The target is the ubiquitin-related modifier 1 homolog of rice (Oryza sativa subsp. japonica).

Target sequence: MHLTLEFGGGLELLLEKSTKVHKVDLQPNDGDGKVVMKGLLAWVKSNLIKERPEMFLKGDSVRPGVLVLINDCDWELCGGLDAELEEKDVVVFISTLHGG

Starting antibody Fv, numbered sequentially along each chain: VH: QVQLVESGGGVVRPGRSLRLSCAASGFTFRKYDMNWVRQAPGKGLEWVAYISKKGTRTYYRDSVKGRFTISRDDSKNTLYLQMNSLRTEDTAVYYCARYTTVKTGGGLDATIMDVWGLGTTVTVSS VL: DIVMTQSPLSLSVTPGEPASISCRSSQSLLTTTGNNYLDWYLQKPGHSPQLLIYLASNRASGVPDRFSGSGSGTEYTLKISRVEAEDVGVYYCMQSYDTSDTFGQGTKLEIK

Predicted starting complex, target first:
């Protein structure tokens, strides 16, 4: 499955050469050929994060304050960790700062 | 026998509409993403539109956005292209193409257009 | 859109001799996972296109081993080690790196 992953709000600093945009291929982890956000997060941790994974992840999910968009829609509207990804999807991760 | 057959082409004046159909057989249509690709007379190939297998993702080349709509009816194994506000530059042979994921060694996926129809001709002229 | 530029646009080859077609993209087609999203298609006269090579270097099923693809990043090459009469047609490179697939202009291969 061919995806585009974008990292912003300083999350790119956790990645090699602070690269913001990544075109990646993932294999479905289950027998029905599906890739879900939980699987994507595990893949990102194992393959793209070079340091301080706790600044991006908490448990099996993103750290509080990380905005997650799938094709410009908040991932919680698509099932959160269970949101199914499709070919050529764009997933955006943005660390947000807490306001005053 | 895997097969795609286009229909619905014809000769129309600028500003008119046509709907192309692509009938699929010999494979499980609902499991595959689909494309429309066109070729103007004497010219090269030009991708037009894409629809995901679930119908939840569609993409269009810029020159047809807002005028063309790709859709699918999985119960009829049929892909559609609704073409509105046709222009002379839309004159072409229109192919439907099946978008297939193939696996490389090492478990990587590649996505390719492996099955093409024979095409249907659309001519837009005054 | 990613612009794909082929060279040459026309090629005339004596049967049995090699042929080489270049394709250049306006940006890299190499993914973070190490794949080059460049495919090659052949359109024989009077026929629909058929896939030859995918991910720069993998031959599609049924494609003779005289066809090979190479390249990475922005530059790609299709080679035919010995051209046969059945190889006549127009060769297209295509990128599937972006949501908008784009083709090169085509390279017409003819027999001398």
């Amino acid at each position: 499955m061919h995806l585009t992953l974008e990292f912003g709000g300083g999350l790119e600093l956790l990645l090699e050469k602070s690269t913001k945009v990544h075109k990646v291929d993932l294999q479905p982890n289950d027998g029905d050929g599906k890739v879900v956000m939980k699987g994507l997060l595990a893949w990102v941790k194992s393959n793209l994060i070079k340091e301080r994974p706790e600044m991006f992840l908490k448990g099996d999910s993103v750290r509080p304050g990380v905005l997650v968009l799938i094709n410009d829609c908040d991932w919680e509207l698509c099932g959160g960790l269970d949101a199914e990804l499709e070919e050529k999807d764009v997933v955006v991760f943005i660390s947000t700062l807490h306001g005053g | 026998q895997v097969q795609l057959v286009e229909s619905g082409g014809g000769v129309v004046r600028p500003g008119r509409s046509l709907r192309l159909s692509c009938a699929a057989s010999g494979f499980t249509f609902r499991k595959y993403d689909m494309n429309w690709v066109r070729q103007a007379p004497g010219k090269g190939l030009e991708w037009v539109a894409y629809i995901s297998k679930k119908g939840t993702r569609t993409y269009y080349r810029d020159s047809v956005k807002g005028r063309f709509t790709i859709s699918r009816d999985d119960s009829k194994n049929t892909l559609y292209l609704q073409m509105n506000s046709l222009r002379t530059e839309d004159t072409a042979v229109y192919y439907c193409a099946r978008y297939t994921t193939v696996k490389t060694g090492g478990g990587l996926d590649a996505t390719i257009m492996d099955v093409w129809g024979l095409g249907t001709t659309v001519t837009v002229s005054s | 859109d990613i612009v794909m530029t082929q060279s040459p646009l026309s090629l005339s080859v004596t049967p049995g001799e090699p042929a080489s077609i270049s394709c250049r993209s306006s940006q890299s087609l190499l993914t973070t996972t190490g794949n080059n999203y460049l495919d090659w298609y052949l359109q024989k006269p009077g026929h629909s296109p058929q896939l030859l090579i995918y991910l720069a270097s993998n031959r599609a099923s049924g494609v003779p081993d005289r066809f090979s693809g190479s390249g990475s990043g922005t530059e790609y090459t299709l080679k035919i080690s010995r051209v046969e009469a059945e190889d006549v047609g127009v060769y297209y490179c295509m990128q599937s790196y972006d949501t908008s697939d784009t083709f090169g202009q085509g390279t017409k291969l003819e027999i001398k």

All structures and outcomes described here are computed predictions, and none rests on a measured affinity.

## Trial 1

The predicted outcome for heavy Arg57Lys with light Tyr37Leu, relative to the starting design, is a wash. Heavy Lys57 keeps the salt bridge to target Asp89 but trades the one to target Glu86 for a hydrogen bond to the target Glu87 backbone. Light Leu37 still touches target His2 but lacks the hydroxyl that bonded to target Asp25. New contacts, including a salt bridge from heavy Lys54 to target Glu86, may offset the losses. The starting design remains the baseline.

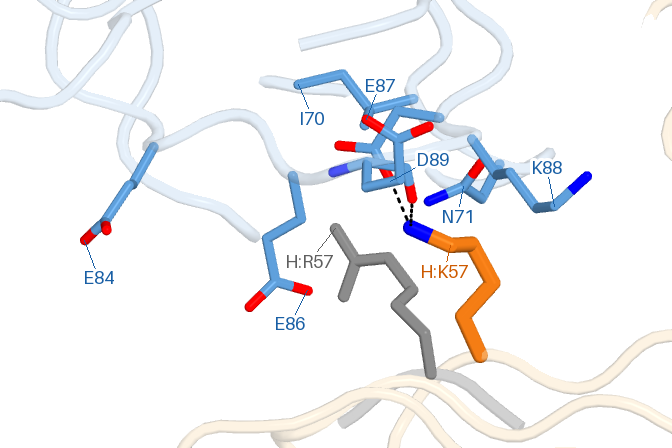
Heavy Arg57Lys is shown with the old side chain in gray, the new one in orange, and target residues, including Glu86, Glu87 and Asp89, in blue. Throughout, dashed lines are the polar contacts of just the one model drawn; the description keeps to bonds found in a majority of the models.

## Trial 2

Under heavy Ala110His, predicted affinity goes up. Neither residue makes steady contact with the target from this CDR-H3 position, although heavy Lys54 gains a salt bridge to target Glu86. The benefit may be indirect, perhaps through loop shape. The mutation enters the baseline.

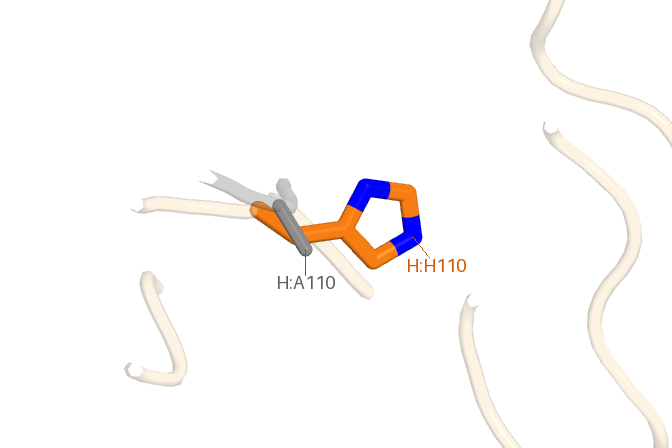
Heavy Ala110His is shown with no target residue close enough to draw.

## Trial 3

With heavy Tyr50Asp and light Thr32Phe, modelled association deteriorates sharply. The complex cannot be modelled reliably, so only the old contacts offer clues. Heavy Tyr50 rests against target Lys88, and light Thr32 forms a backbone-to-backbone hydrogen bond with target Lys23. Aspartate may be unwelcome near the target's acidic loop, or phenylalanine may crowd the backbone pairing. Neither is kept.

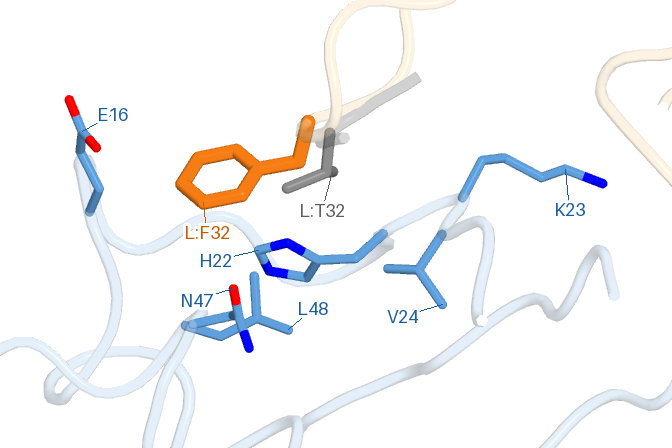
Light Thr32Phe is shown with nearby target residues, including His22, Lys23 and Val24.

## Trial 4

Swapping in heavy Ser52His gives an antibody predicted to bind much like the baseline. Serine only grazes target Glu86, whereas histidine hydrogen-bonds to it. However, heavy Thr56 loses its own bond to that glutamate, and heavy Lys54 loses its salt bridge to target Glu84, suggesting an even exchange. The baseline stands.

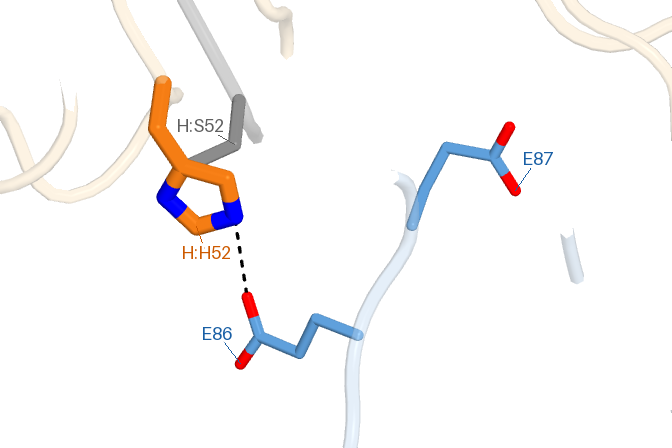
Heavy Ser52His is shown with target Glu86 and Glu87.

## Trial 5

The computed result for heavy Gly107Thr with light Thr99Ile is little change from the baseline. Heavy Thr107 packs against target Gln27, which glycine only brushed, while light residue 99 stays in marginal contact with target Lys88. Gains and losses elsewhere appear to balance, and neither mutation is carried forward.

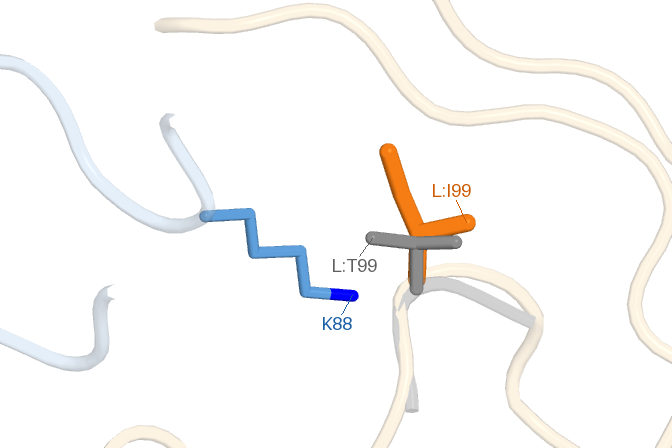
Light Thr99Ile is shown with target Lys88.

## Trial 6

Under heavy Tyr99Gln and light Tyr97His, predicted affinity goes down. Heavy Tyr99 packs against and hydrogen-bonds to target Lys88, whereas glutamine merely skims target Glu87. Heavy Tyr50 and Tyr59 also lose contact with that lysine. Light His97 still lies against target Lys23, and its backbone hydrogen bond moves there from target His2. Loss of the aromatic surfaces around target Lys88 is a plausible cause, though neither mutation is isolated. Both are dropped.

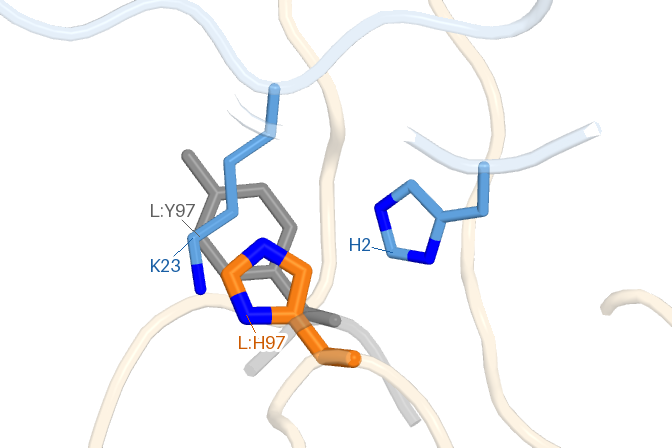
Light Tyr97His is shown with target His2 and Lys23.

## Trial 7

With heavy Asp109Tyr and light Tyr37Arg, modelled association improves. Heavy Asp109 hardly reaches target Met1, whereas tyrosine lies against target Gln27 and Pro28. Light Arg37 preserves packing with target His2, replaces a hydrogen bond to target Asp25 with a salt bridge, and bonds to the target Val24 backbone. Added packing and complementary charge could both contribute. The pair joins the baseline.

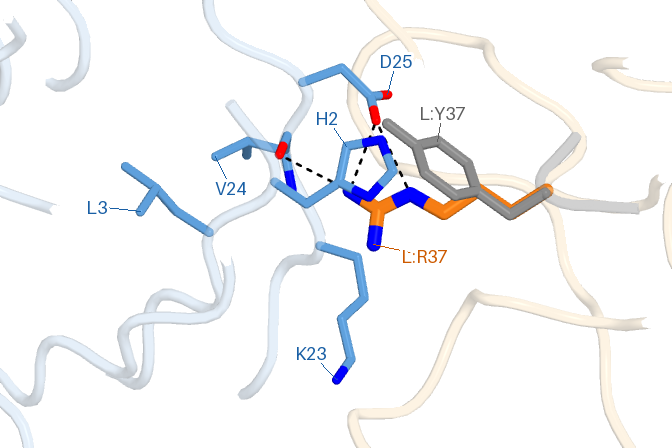
Light Tyr37Arg is shown with nearby target residues, including His2, Val24 and Asp25.

## Trial 8

Introducing heavy Leu108Arg and light Thr99Ile leaves predicted binding about level with the baseline. Heavy residue 108 goes from no steady contact to a glancing approach to target Asp25 and Gln27, without a salt bridge. Light residue 99 bonds to target Lys88 through its backbone, which either side chain permits. The baseline is unchanged.

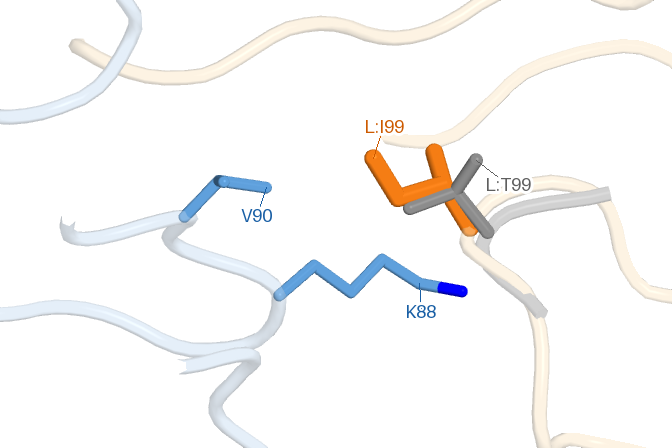
Light Thr99Ile is shown with target Lys88 and Val90.

## Trial 9

The predicted outcome for the reversion heavy His110Ala is a wash. In the current baseline, heavy His110 packs against and hydrogen-bonds to target His2. Alanine gives up both contacts, while heavy Leu108 gains packing with target Asp25. The earlier benefit of histidine thus seems to depend on the surrounding sequence. The baseline retains heavy His110.

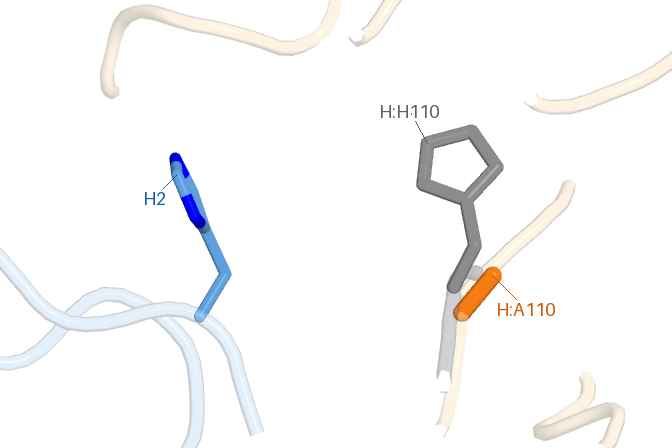
Heavy His110Ala is shown with target His2.

## Trial 10

Under heavy Gly105Ala and light Thr99Ile, predicted affinity rises slightly. Heavy residue 105 has no steady target contact in either form, and light Ile99 keeps the backbone bond to target Lys88. Heavy Tyr59 loses a hydrogen bond to that lysine's backbone, so the contacts do not explain the gain. Alanine might stiffen CDR-H3, but it is not tested alone. Both mutations enter the baseline.

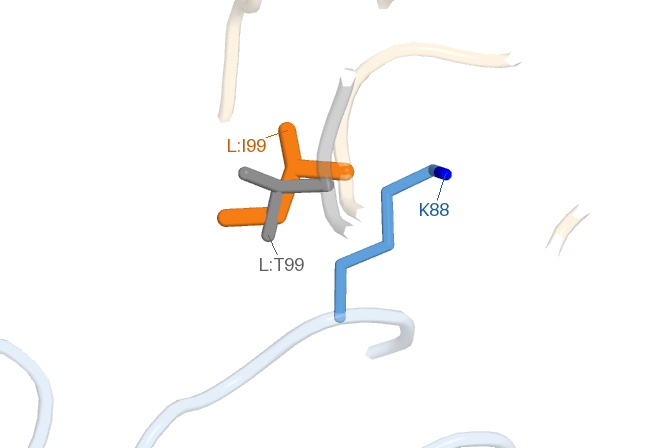
Light Thr99Ile is shown beside target Lys88.

## Trial 11

With light Thr33Lys and light Arg37Gln, modelled association becomes far weaker. No dependable model of the complex emerges. In the baseline, light Thr33 sits against target Val24, Asp25 and Trp43 and hydrogen-bonds to the aspartate's backbone and side chain, while light Arg37 pairs with its charge. Lysine may be too long for the threonine's niche, and neutral glutamine cannot form the salt bridge. The pair is discarded.

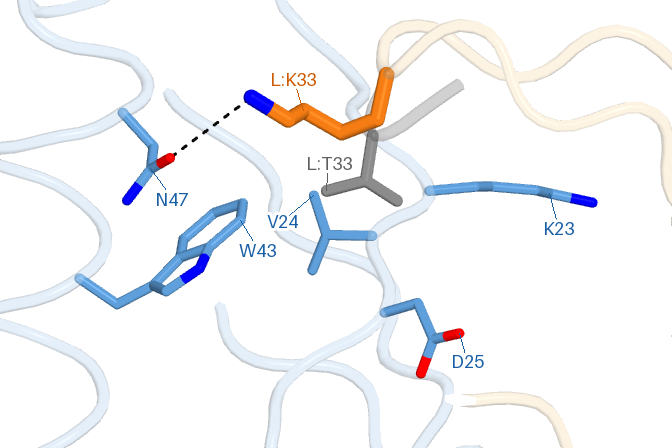
Light Thr33Lys is shown with nearby target residues, including Val24, Asp25 and Trp43.

## Trial 12

Swapping in heavy Asp33His and light Arg37Ser yields a weaker predicted binder. Heavy His33 makes fuller contact with target Glu87 than aspartate did, but the short light Ser37 loses arginine's contacts with target His2, Val24 and Asp25. That loss probably outweighs the new packing, although the two effects are not separated. The baseline stands.

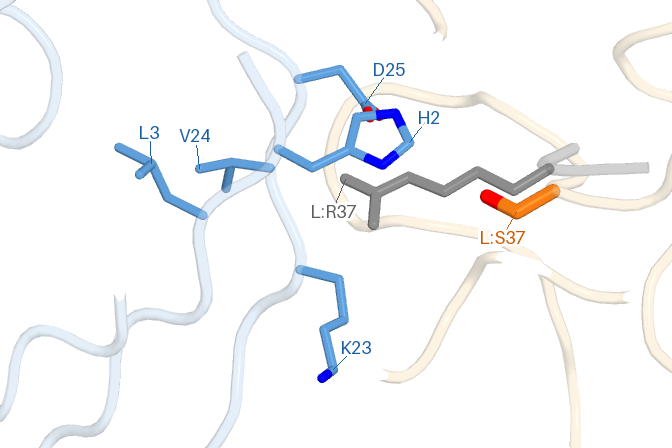
Light Arg37Ser is shown with nearby target residues, including His2, Val24 and Asp25.

## Trial 13

The computed outcome for heavy Gly106Ser with heavy Thr111Val is a gain over the baseline. Heavy residue 106 makes no steady target contact before or after. Heavy Val111, similar in shape to threonine but without its hydroxyl, gives up a hydrogen bond to target Glu87. Light Tyr97 gains a backbone bond to target His2, while heavy Gly107 and His110 lose contacts. These changes do not clearly account for the improvement, which may reflect CDR-H3 conformation. Both mutations are carried forward.

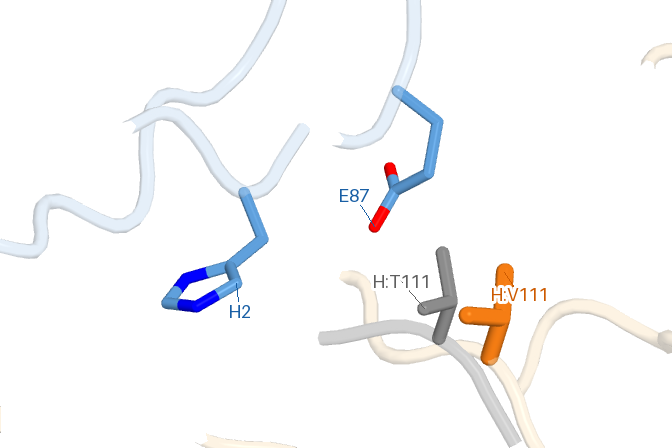
Heavy Thr111Val is shown with target His2 and Glu87.

## Trial 14

Under heavy Val102Leu and light Asp98Glu, predicted affinity falls. Heavy residue 102 has no steady target contact in either form, and light Glu98 preserves the salt bridge to target Lys23. Light Thr32 loses packing with target His22, but the heavy chain gains contacts, leaving the cause unclear. Neither longer side chain is kept.

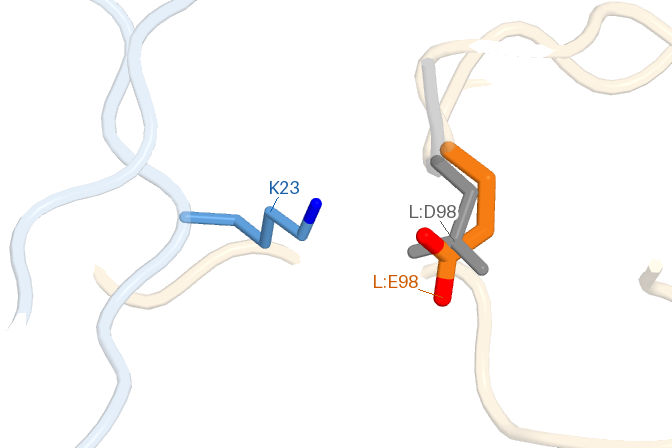
Light Asp98Glu is shown with target Lys23.

## Final design

The best design is that of trial 13. It carries heavy Gly105Ala, Gly106Ser, Asp109Tyr, Ala110His and Thr111Val, with light Tyr37Arg and Thr99Ile. It is predicted to bind far better than the starting design, with moderate confidence in the modelled interface.

Final sequence: VH: QVQLVESGGGVVRPGRSLRLSCAASGFTFRKYDMNWVRQAPGKGLEWVAYISKKGTRTYYRDSVKGRFTISRDDSKNTLYLQMNSLRTEDTAVYYCARYTTVKTASGLYHVIMDVWGLGTTVTVSS VL: DIVMTQSPLSLSVTPGEPASISCRSSQSLLTTTGNNRLDWYLQKPGHSPQLLIYLASNRASGVPDRFSGSGSGTEYTLKISRVEAEDVGVYYCMQSYDISDTFGQGTKLEIK

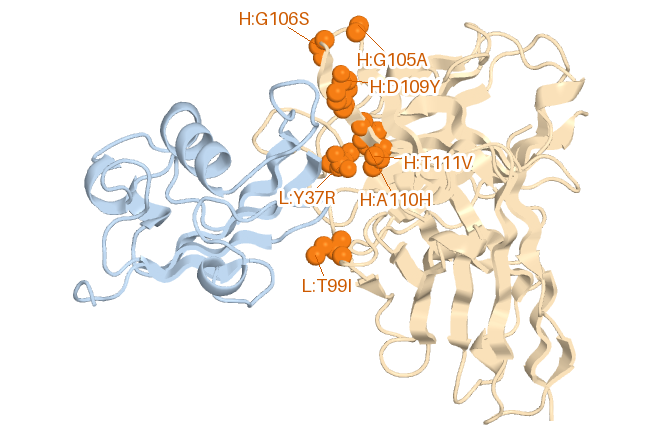
The final complex is shown with the target in pale blue, the antibody in pale orange, and side chains that differ from the start as orange spheres.

## What the predictions favor

Along the target strand from His22 to Asp25, the predictions favor small polar CDR-L1 residues: light Thr31, Thr32, Thr33 and Asn35. A long, positive side chain at light position 37 appears to suit target Asp25, although every mutation there comes paired with another. Light Tyr97 and Asp98 meet target Lys23 with packing and opposite charge, respectively.

At the target loop from Glu84 to Asp89, the favored design offers basic heavy Lys54 and Arg57 to the carboxylates, with heavy Thr56 bonding to target Glu86. Target Lys88 is held by aromatic heavy Tyr50, Tyr59 and Tyr99 and acidic light Asp101. CDR-H3 mutations feature in every predicted gain, so even positions there without direct contact merit exploration.

The predictions argue, on the evidence of paired mutations, against bulky residues at light 32 or 33, shorter neutral replacements for light Arg37, removing heavy Tyr50 or Tyr99, and lengthening heavy Val102 and light Asp98 together.